Q: The target is a putative phosphatidylethanolamine-binding family protein from Pseudomonadota, with this sequence: MMARVLSAVLFCSMFFSQNVLASRFSLHSADMATNKIMNIKQVFNRFGCHGGNLSPQLSWSYEPVGTKSFAITVYDPDAPTISGWWHWLLVDIPPSVHNVDTGASSLGKLPKGSFEIRNDYGLKNFGGPCPPSGEKRHRYIFTVWALKVSKLPIKKDSTAAMAGFSLVSNSIGKAELVPFYRR

The starting minibinder is: QPSAEEKLFRALQDLHRALRRLLRGRGSPRRTRAAARAFRRALEDARAEDDDPELTDFWAERLAFAERILDQ

This is the structural model for those sequences.
């Protein structure tokens, strides 16, 4: 009875430790927070939207050991499309980099060696929210990916979907930040 | 009055909704083709008003791919 109880406690402790370690990789922003409305500064500036289209400040820490590069993506799973809407894809971020400043996309302040993939607006930049008027709020999933490769095996003209597949295939961890927006 | 660019974005959303319904077994190939034609017209109008070749070429390529799928 004692040995079985002790084994169950140790097993649960190991399980908790694994869960805690898996959640240590974290993503933060000075410009937004999970379950908060996105600021007009980040909203798209075309297609009937009149925001600032300014990419947010993002910082991250506690990536898994063995991380060789990072990527940032922004994805709307609530878009009225077949496969959601990719708003931003920034890849090949060096492993020494843990921050991008507000406006990094539009102001040309991306990390050296990184590049943007064309988003679902058709642009190689951050494309802010522009959900249809009157719909329920959309989630905008900001993800930092910790990757086991120093460079993703994709071309600069790859589609957002192909880039997303490559990220999943080469990821050893990810952290998310999920604001919302509606208009 | 919505701009030609805003109308294009709405037509794209309509096409995607139609494709989504079709793939889920609740749609119509006829209605989806009609949505694709409406998107093509909106694309032509946007090119005529304020052509942004990088953007409009991107959308034209994606429309052509969708039309090839619908014709199979």
């Amino acid at each position: 009875m004692m040995a079985r109880v002790l084994s169950a406690v140790l097993f649960c402790s190991m399980f908790f430790s694994q869960n805690v370690l898996a959640s240590r990789f974290s993503l933060h922003s000075a410009d937004m927070a999970t379950n908060k409305i996105m600021n007009i500064k980040q909203v798209f500036n075309r297609f009937g939207c009149h925001g600032g289209n300014l990419s947010p400040q993002l910082s991250w820490s506690y990536e898994p050991v063995g991380t060789k590069s990072f990527a940032i993506t922004v994805y709307d799973p609530d878009a009225p499309t077949i496969s959601g809407w990719w708003h931003w894809l920034l890849v090949d971020i060096p492993p020494s980099v843990h921050n991008v400043d507000t406006g990094a996309s539009s102001l040309g302040k991306l990390p050296k060696g990184s590049f943007e993939i064309r988003n679902d607006y058709g642009l190689k930049n951050f494309g802010g929210p522009c959900p249809p008027s009157g719909e329920k709020r959309h989630r905008y999933i900001f993800t930092v990916w910790a990757l086991k490769v120093s460079k993703l095996p994709i071309k600069k003209d790859s589609t957002a979907a192909m880039a997303g597949f490559s990220l999943v295939s080469n990821s050893i961890g990810k952290a998310e930040l999920v604001p919302f927006y509606r208009r | 009055q919505p701009s030609a660019e805003e109308k294009l974005f709405r037509a794209l959303q309509d096409l995607h909704r139609a494709l989504r319904r079709l793939l889920r077994g609740r749609g119509s190939p006829r209605r989806t083709r009609a949505a694709a034609r409406a998107f093509r017209r909106a694309l032509e109008d946007a090119r005529a008003e304020d052509d942004d070749p990088e953007l409009t070429d991107f959308w034209a390529e994606r429309l052509a791919f969708a039309e090839r799928i619908l014709d199979q």

A: Every structure and effect described here comes from computational prediction, and none is measured.

Q: Which better describes the L55E mutant: a stronger predicted binder than the starting design, or a weaker one?

A: Neither; it is predicted to bind about equally. Leu55, in the binder's third helix, rests against the target's Phe47. Glutamate gives that up for a salt bridge to the target's Arg46, while the binder's Asp52 loses its own bridge to that arginine. The trades may simply cancel, and the starting design remains the running best.

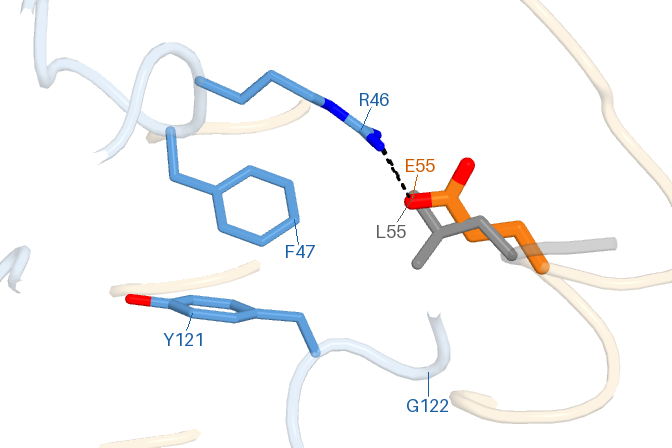
L55E beside the target's Arg46, Phe47, Tyr121 and Gly122, with the old side chain gray, the new one orange and target residues blue. Here and below, any dashes link polar atoms that lie close in one sampled model; a bond that most other predictions lack is treated as absent in the text.

Q: With R62G, is predicted binding tightened or loosened?

A: Greatly loosened, by the look of it. Arg62, in the third helix, has no consistent target contact in the starting design, yet the mutant cannot be placed reliably on the target. Glycine makes a backbone more flexible, so it may unsettle a helix that carries other interface residues. Arg62 stays.

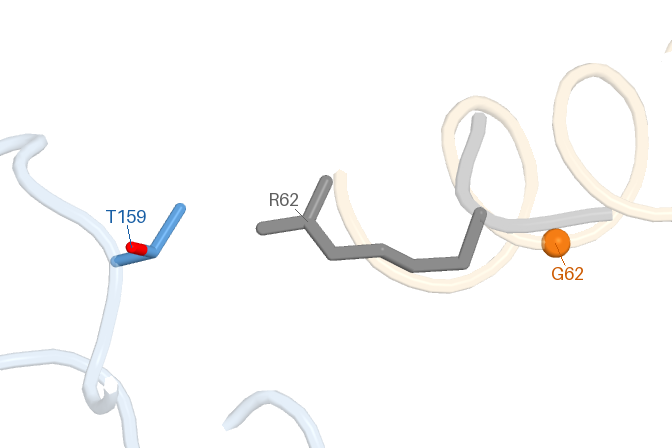
R62G near the target's Thr159, with the mutant superimposed on the earlier design's pose.

Q: Would L23P likely compromise the binder's hold?

A: Unlikely; the predicted hold stays about the same. Leu23, late in the first helix, touches the target's Ile82, and proline loses that contact. Proline usually disrupts helices, but may be tolerated this close to the end of one. The running best is unchanged.

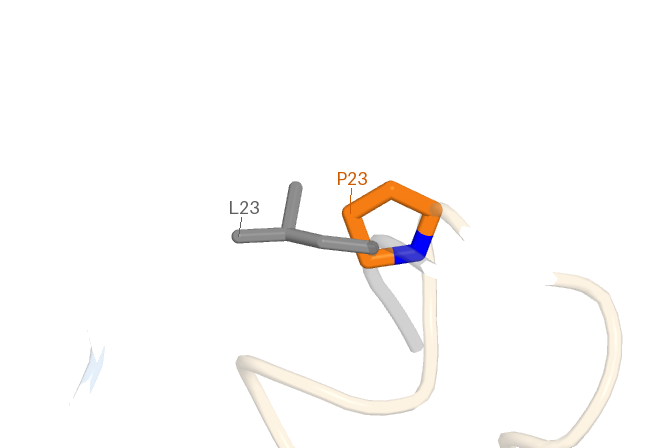
L23P, with the old binder superimposed on the new pose and no target residue near enough to draw.

Q: Would you keep the E5N+E6D mutant or drop it?

A: Drop it; predicted binding suffers badly. Early in the binder's first helix, Glu5 lies against the target's Arg46 and Phe47 and pairs with the arginine's charge, while Glu6 lies against Phe47 and Gly48. The mutant has no dependable bound position. Both side chains shorten and one loses its charge, so this result cannot single out either replacement.

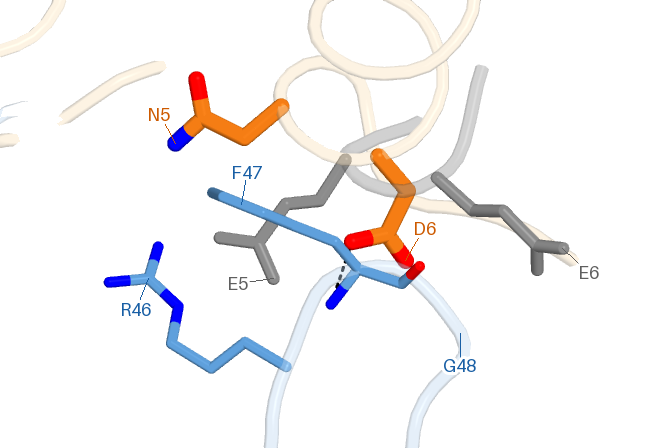
E5N+E6D beside the target's Arg46, Phe47 and Gly48.

Q: Is the L12I mutant a stronger predicted binder than the running best, or a weaker one?

A: Neither; the two come out about level. Leu12, in the first helix, leans on Trp85 in a target strand, whereas isoleucine only grazes it. The binder's Glu5 also gains a hydrogen bond to the backbone of the target's Phe47. A close fit at position 12 seems dispensable here, but leucine stays.

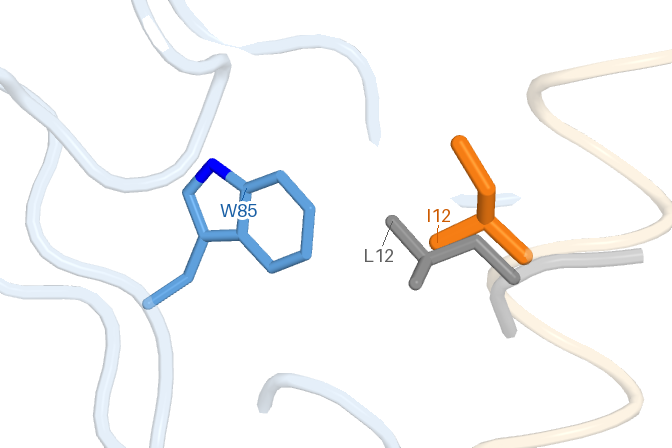
L12I beside the target's Trp85.

Q: Does D52I tighten or loosen the modelled binding?

A: Seemingly neither. Asp52, in the loop before the binder's third helix, forms a salt bridge with the target's Arg46, while isoleucine makes no lasting contact. The bridge may be worth little because it competes with water, and the binder's Glu5 already pairs with that arginine. The replacement is not carried forward.

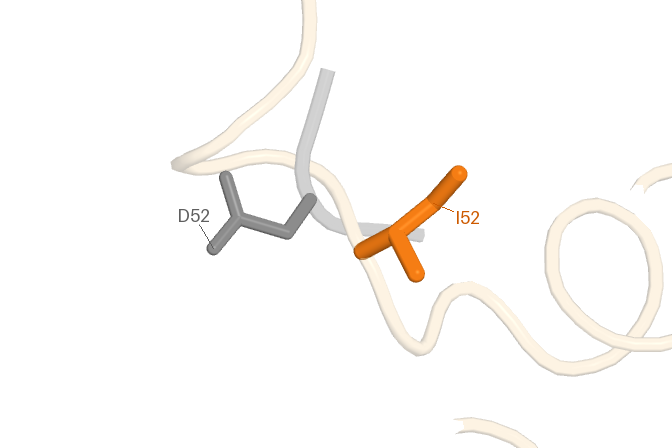
D52I, with the old binder overlaid on the new pose and no target residue close enough to show.

Q: Would F9Y be expected to compromise the hold?

A: No; the hold would probably tighten. Phe9, in the first helix, nestles among the target's Phe47, Trp85, Tyr121 and Cys130. Tyrosine keeps all of these and adds a hydrogen bond to the Cys130 backbone. The ring suits this aromatic patch, and the hydroxyl finding a partner plausibly explains the gain, though contacts shift elsewhere too. This mutant becomes the running best.

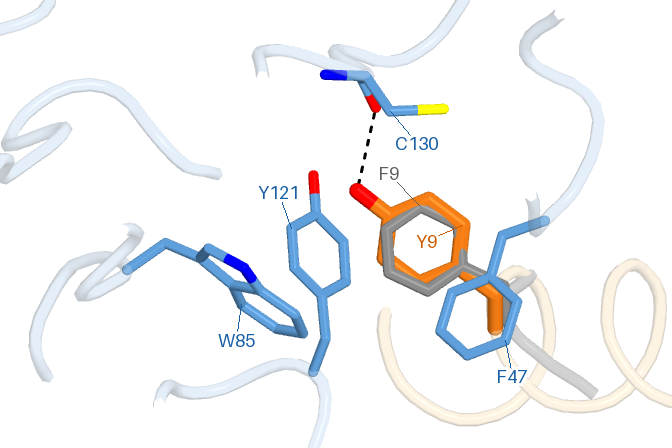
F9Y among the target's Phe47, Trp85, Tyr121 and Cys130.

Q: Would you keep or drop L19N?

A: Drop it; predicted binding suffers. Leu19, in the first helix, sits against Ile82 on a target loop, and asparagine scarcely reaches it. A small polar amide is probably a poor partner for that hydrophobic side chain.

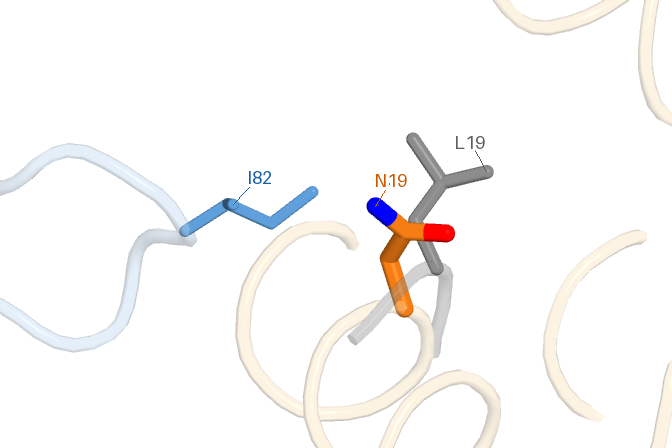
L19N beside the target's Ile82.

Q: Which describes the F58Y mutant: stronger or weaker in the predictions than the running best?

A: Much weaker. Phe58, in the third helix, lies along the target's Arg118, Asp120, Tyr121 and Gly122. Tyrosine keeps the others but loses Asp120, and the hydrogen bond that the binder's Arg62 makes to the Asp120 backbone in the running best also disappears. Unlike at position 9, the hydroxyl gains no hydrogen bond, and it may crowd the loop. Phe58 stays.

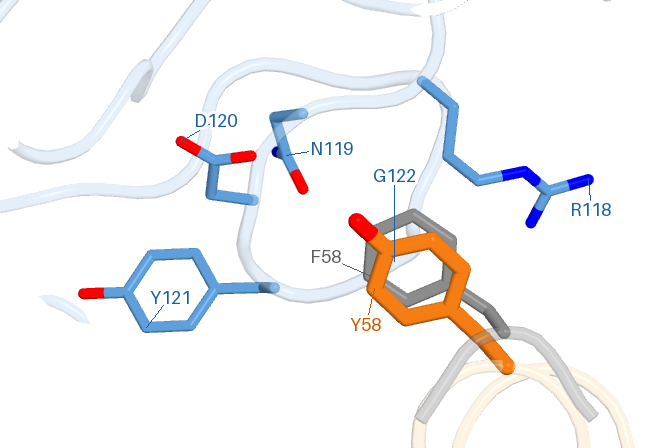
F58Y along the target loop from Arg118 to Gly122.

Q: With E6D alone, is predicted binding tightened or loosened?

A: Sharply loosened, by the look of it. The binder's Glu6 lies against the target's Phe47 and Gly48. Aspartate still touches Phe47 and hydrogen bonds to the Gly48 backbone, but the neighbouring Glu5 loses its bond to the Phe47 backbone. The shorter side chain may pull this end of the helix out of place. E6D could thus account for the earlier E5N+E6D result, though E5N alone is untested. Glu6 stays.

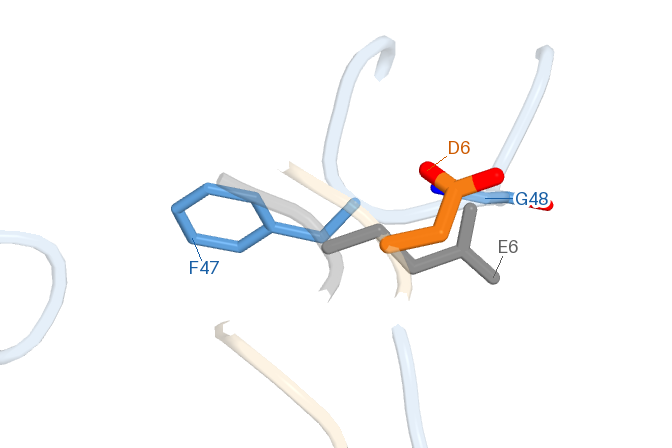
E6D beside the target's Phe47 and Gly48.

Q: Would E54M likely compromise the hold?

A: Unlikely; the predicted hold hardly moves. Glu54, early in the third helix, forms a salt bridge with the target's Arg118 in the running best. Methionine instead reaches the target's Arg46, Phe47, Tyr121, Gly122 and Leu123. The lost bridge may offset this wider contact, as may the binder's Tyr9 slipping off Tyr121. The running best keeps Glu54.

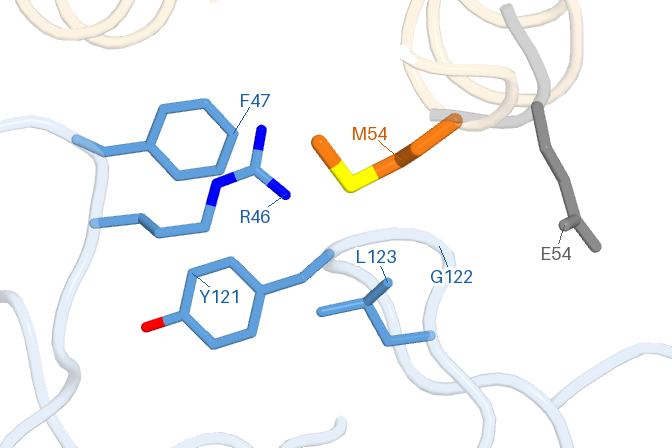
E54M near the target's Arg46, Phe47, Tyr121, Gly122 and Leu123, with the old binder superimposed on the new pose.

Q: Would you keep the R20K mutant or drop it?

A: Keep it; predicted binding improves. Arg20, in the first helix, touches the target's Pro80 and hydrogen bonds to the Thr81 backbone. Lysine settles against Ile82 instead, and the binder's His16 gains a hydrogen bond to the Ile82 backbone. The slimmer side chain may let the helix fit this loop more closely. The running best now carries F9Y+R20K.

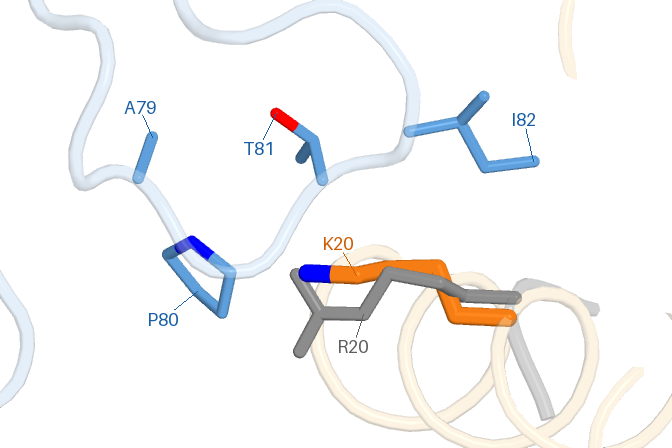
R20K beside the target's Ala79, Pro80, Thr81 and Ile82.

Q: Is the F58L mutant predicted to be a stronger binder or a weaker one?

A: A far weaker one. Of the target residues under the binder's Phe58, leucine keeps only Asp120, losing Arg118, Tyr121 and Gly122. Next door, the binder's Trp59 loses both its contact with Tyr121 and its hydrogen bond to that backbone. Together with F58Y, this suggests the site wants a flat ring with no polar tip, so Phe58 is retained.

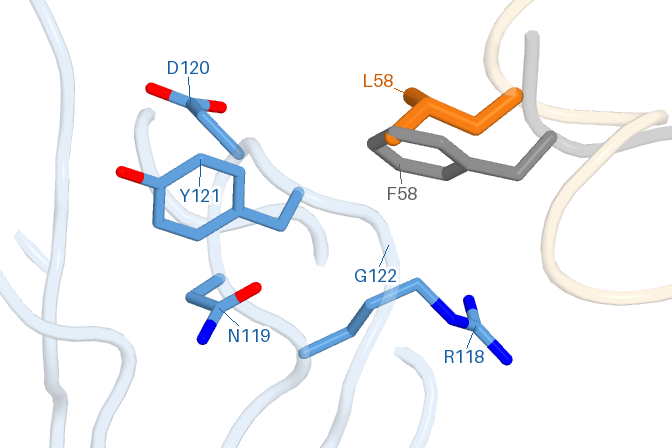
F58L along the target's Arg118, Asn119, Asp120, Tyr121 and Gly122.

Q: Does L19H tighten or loosen predicted binding?

A: It appears to loosen it. Histidine still touches the target's Ile82, as Leu19 does, but the binder's Lys20 comes off Ile82 and His16 loses its bond to that backbone. As with asparagine, a more polar side chain seems to suit this spot less well than leucine, which stays.

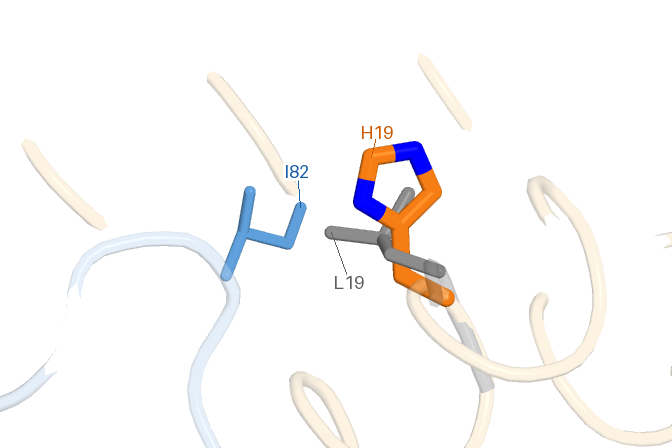
L19H beside the target's Ile82.

Q: Would H16E+F65K likely compromise the hold?

A: Unlikely; the predicted hold tightens. The binder's His16 touches the target's Thr81 and hydrogen bonds to the Ile82 backbone. Glutamate keeps both interactions and also lies against Ile82, while the binder's Lys20 picks up Thr81 and Leu23 meets Ile82. Position 65, in the third helix, has no steady target contact with either side chain. A snugger fit at the loop is plausible, but F65K could act through the binder's fold, so neither replacement gets sole credit. Both join the running best.

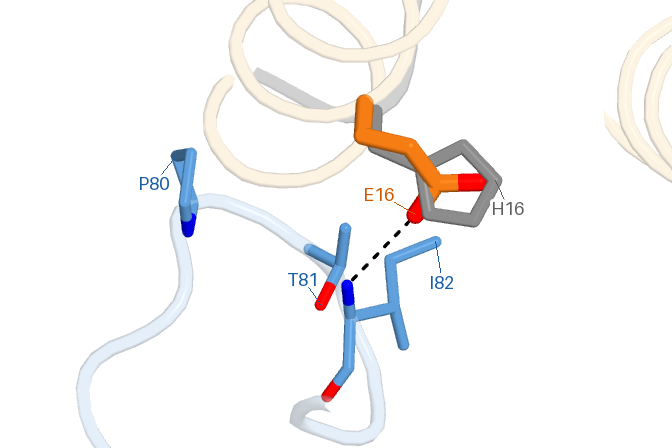
H16E beside the target's Pro80, Thr81 and Ile82.

Q: Would you keep or drop E6D+L12A?

A: Drop it; predicted binding falls steeply. The binder's Asp6 hydrogen bonds to the backbones of the target's Phe47 and Gly48, but no longer lies against Gly48 as Glu6 does, and Glu5 again loses its bond to Phe47. Alanine loses Leu12's contact with the target's Trp85, and the binder's Tyr9 comes off Cys130. E6D alone is already very costly, so the share due to L12A is unknown.

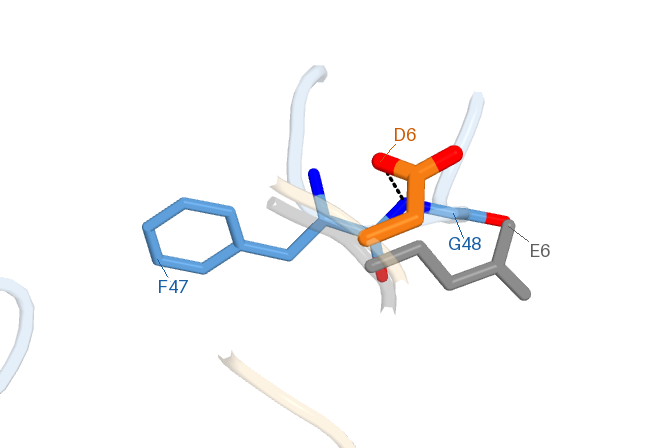
E6D in the E6D+L12A mutant, beside the target's Phe47 and Gly48.

Q: Which design is best overall?

A: The one carrying F9Y+H16E+R20K+F65K, which has a confidently modelled interface and is predicted to bind far better than the start. Its sequence is: QPSAEEKLYRALQDLERALKRLLRGRGSPRRTRAAARAFRRALEDARAEDDDPELTDFWAERLAKAERILDQ

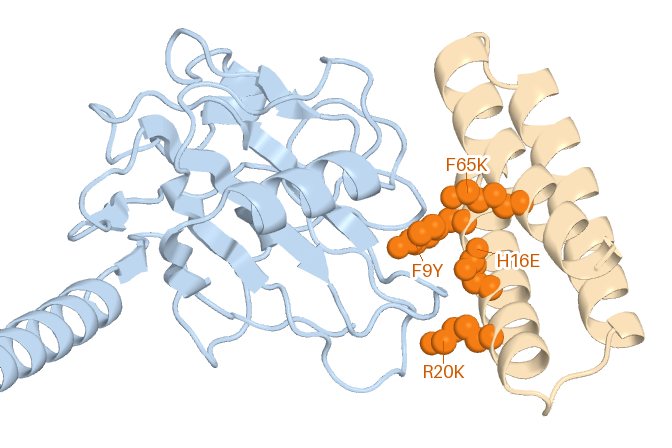
The whole final complex, with the target pale blue, the binder pale orange and side chains that differ from the start as orange spheres.

Q: What does this target want from a binder?

A: The predictions favor two helices spread across a site made mostly of loops. On the binder's first helix, they favor tyrosine at position 9, filling the target's aromatic patch and bonding to the Cys130 backbone. Glutamates at 5 and 6 hold the target's loop from Arg46 to Gly48. Around the target's Ile82, they favor hydrophobic leucine at 19, lysine at 20 and glutamate at 16, the last tested only alongside Lys65.

On the third helix, they favor phenylalanine at 58 against the target's loop from Arg118 to Gly122. Beside it, the binder's Trp59, never varied, bonds to the Tyr121 backbone, and Arg62 pairs with Asp120 in the final design. Binder positions 23, 52, 54 and 55 tolerate the replacements tried, and 12 accepts isoleucine.

The predictions argue against aspartate at 6, polar side chains at 19, tyrosine or leucine at 58 and glycine at 62. They also caution against trusting a new hydrogen bond or a wider contact on its own, since either can come at the expense of neighbouring interactions.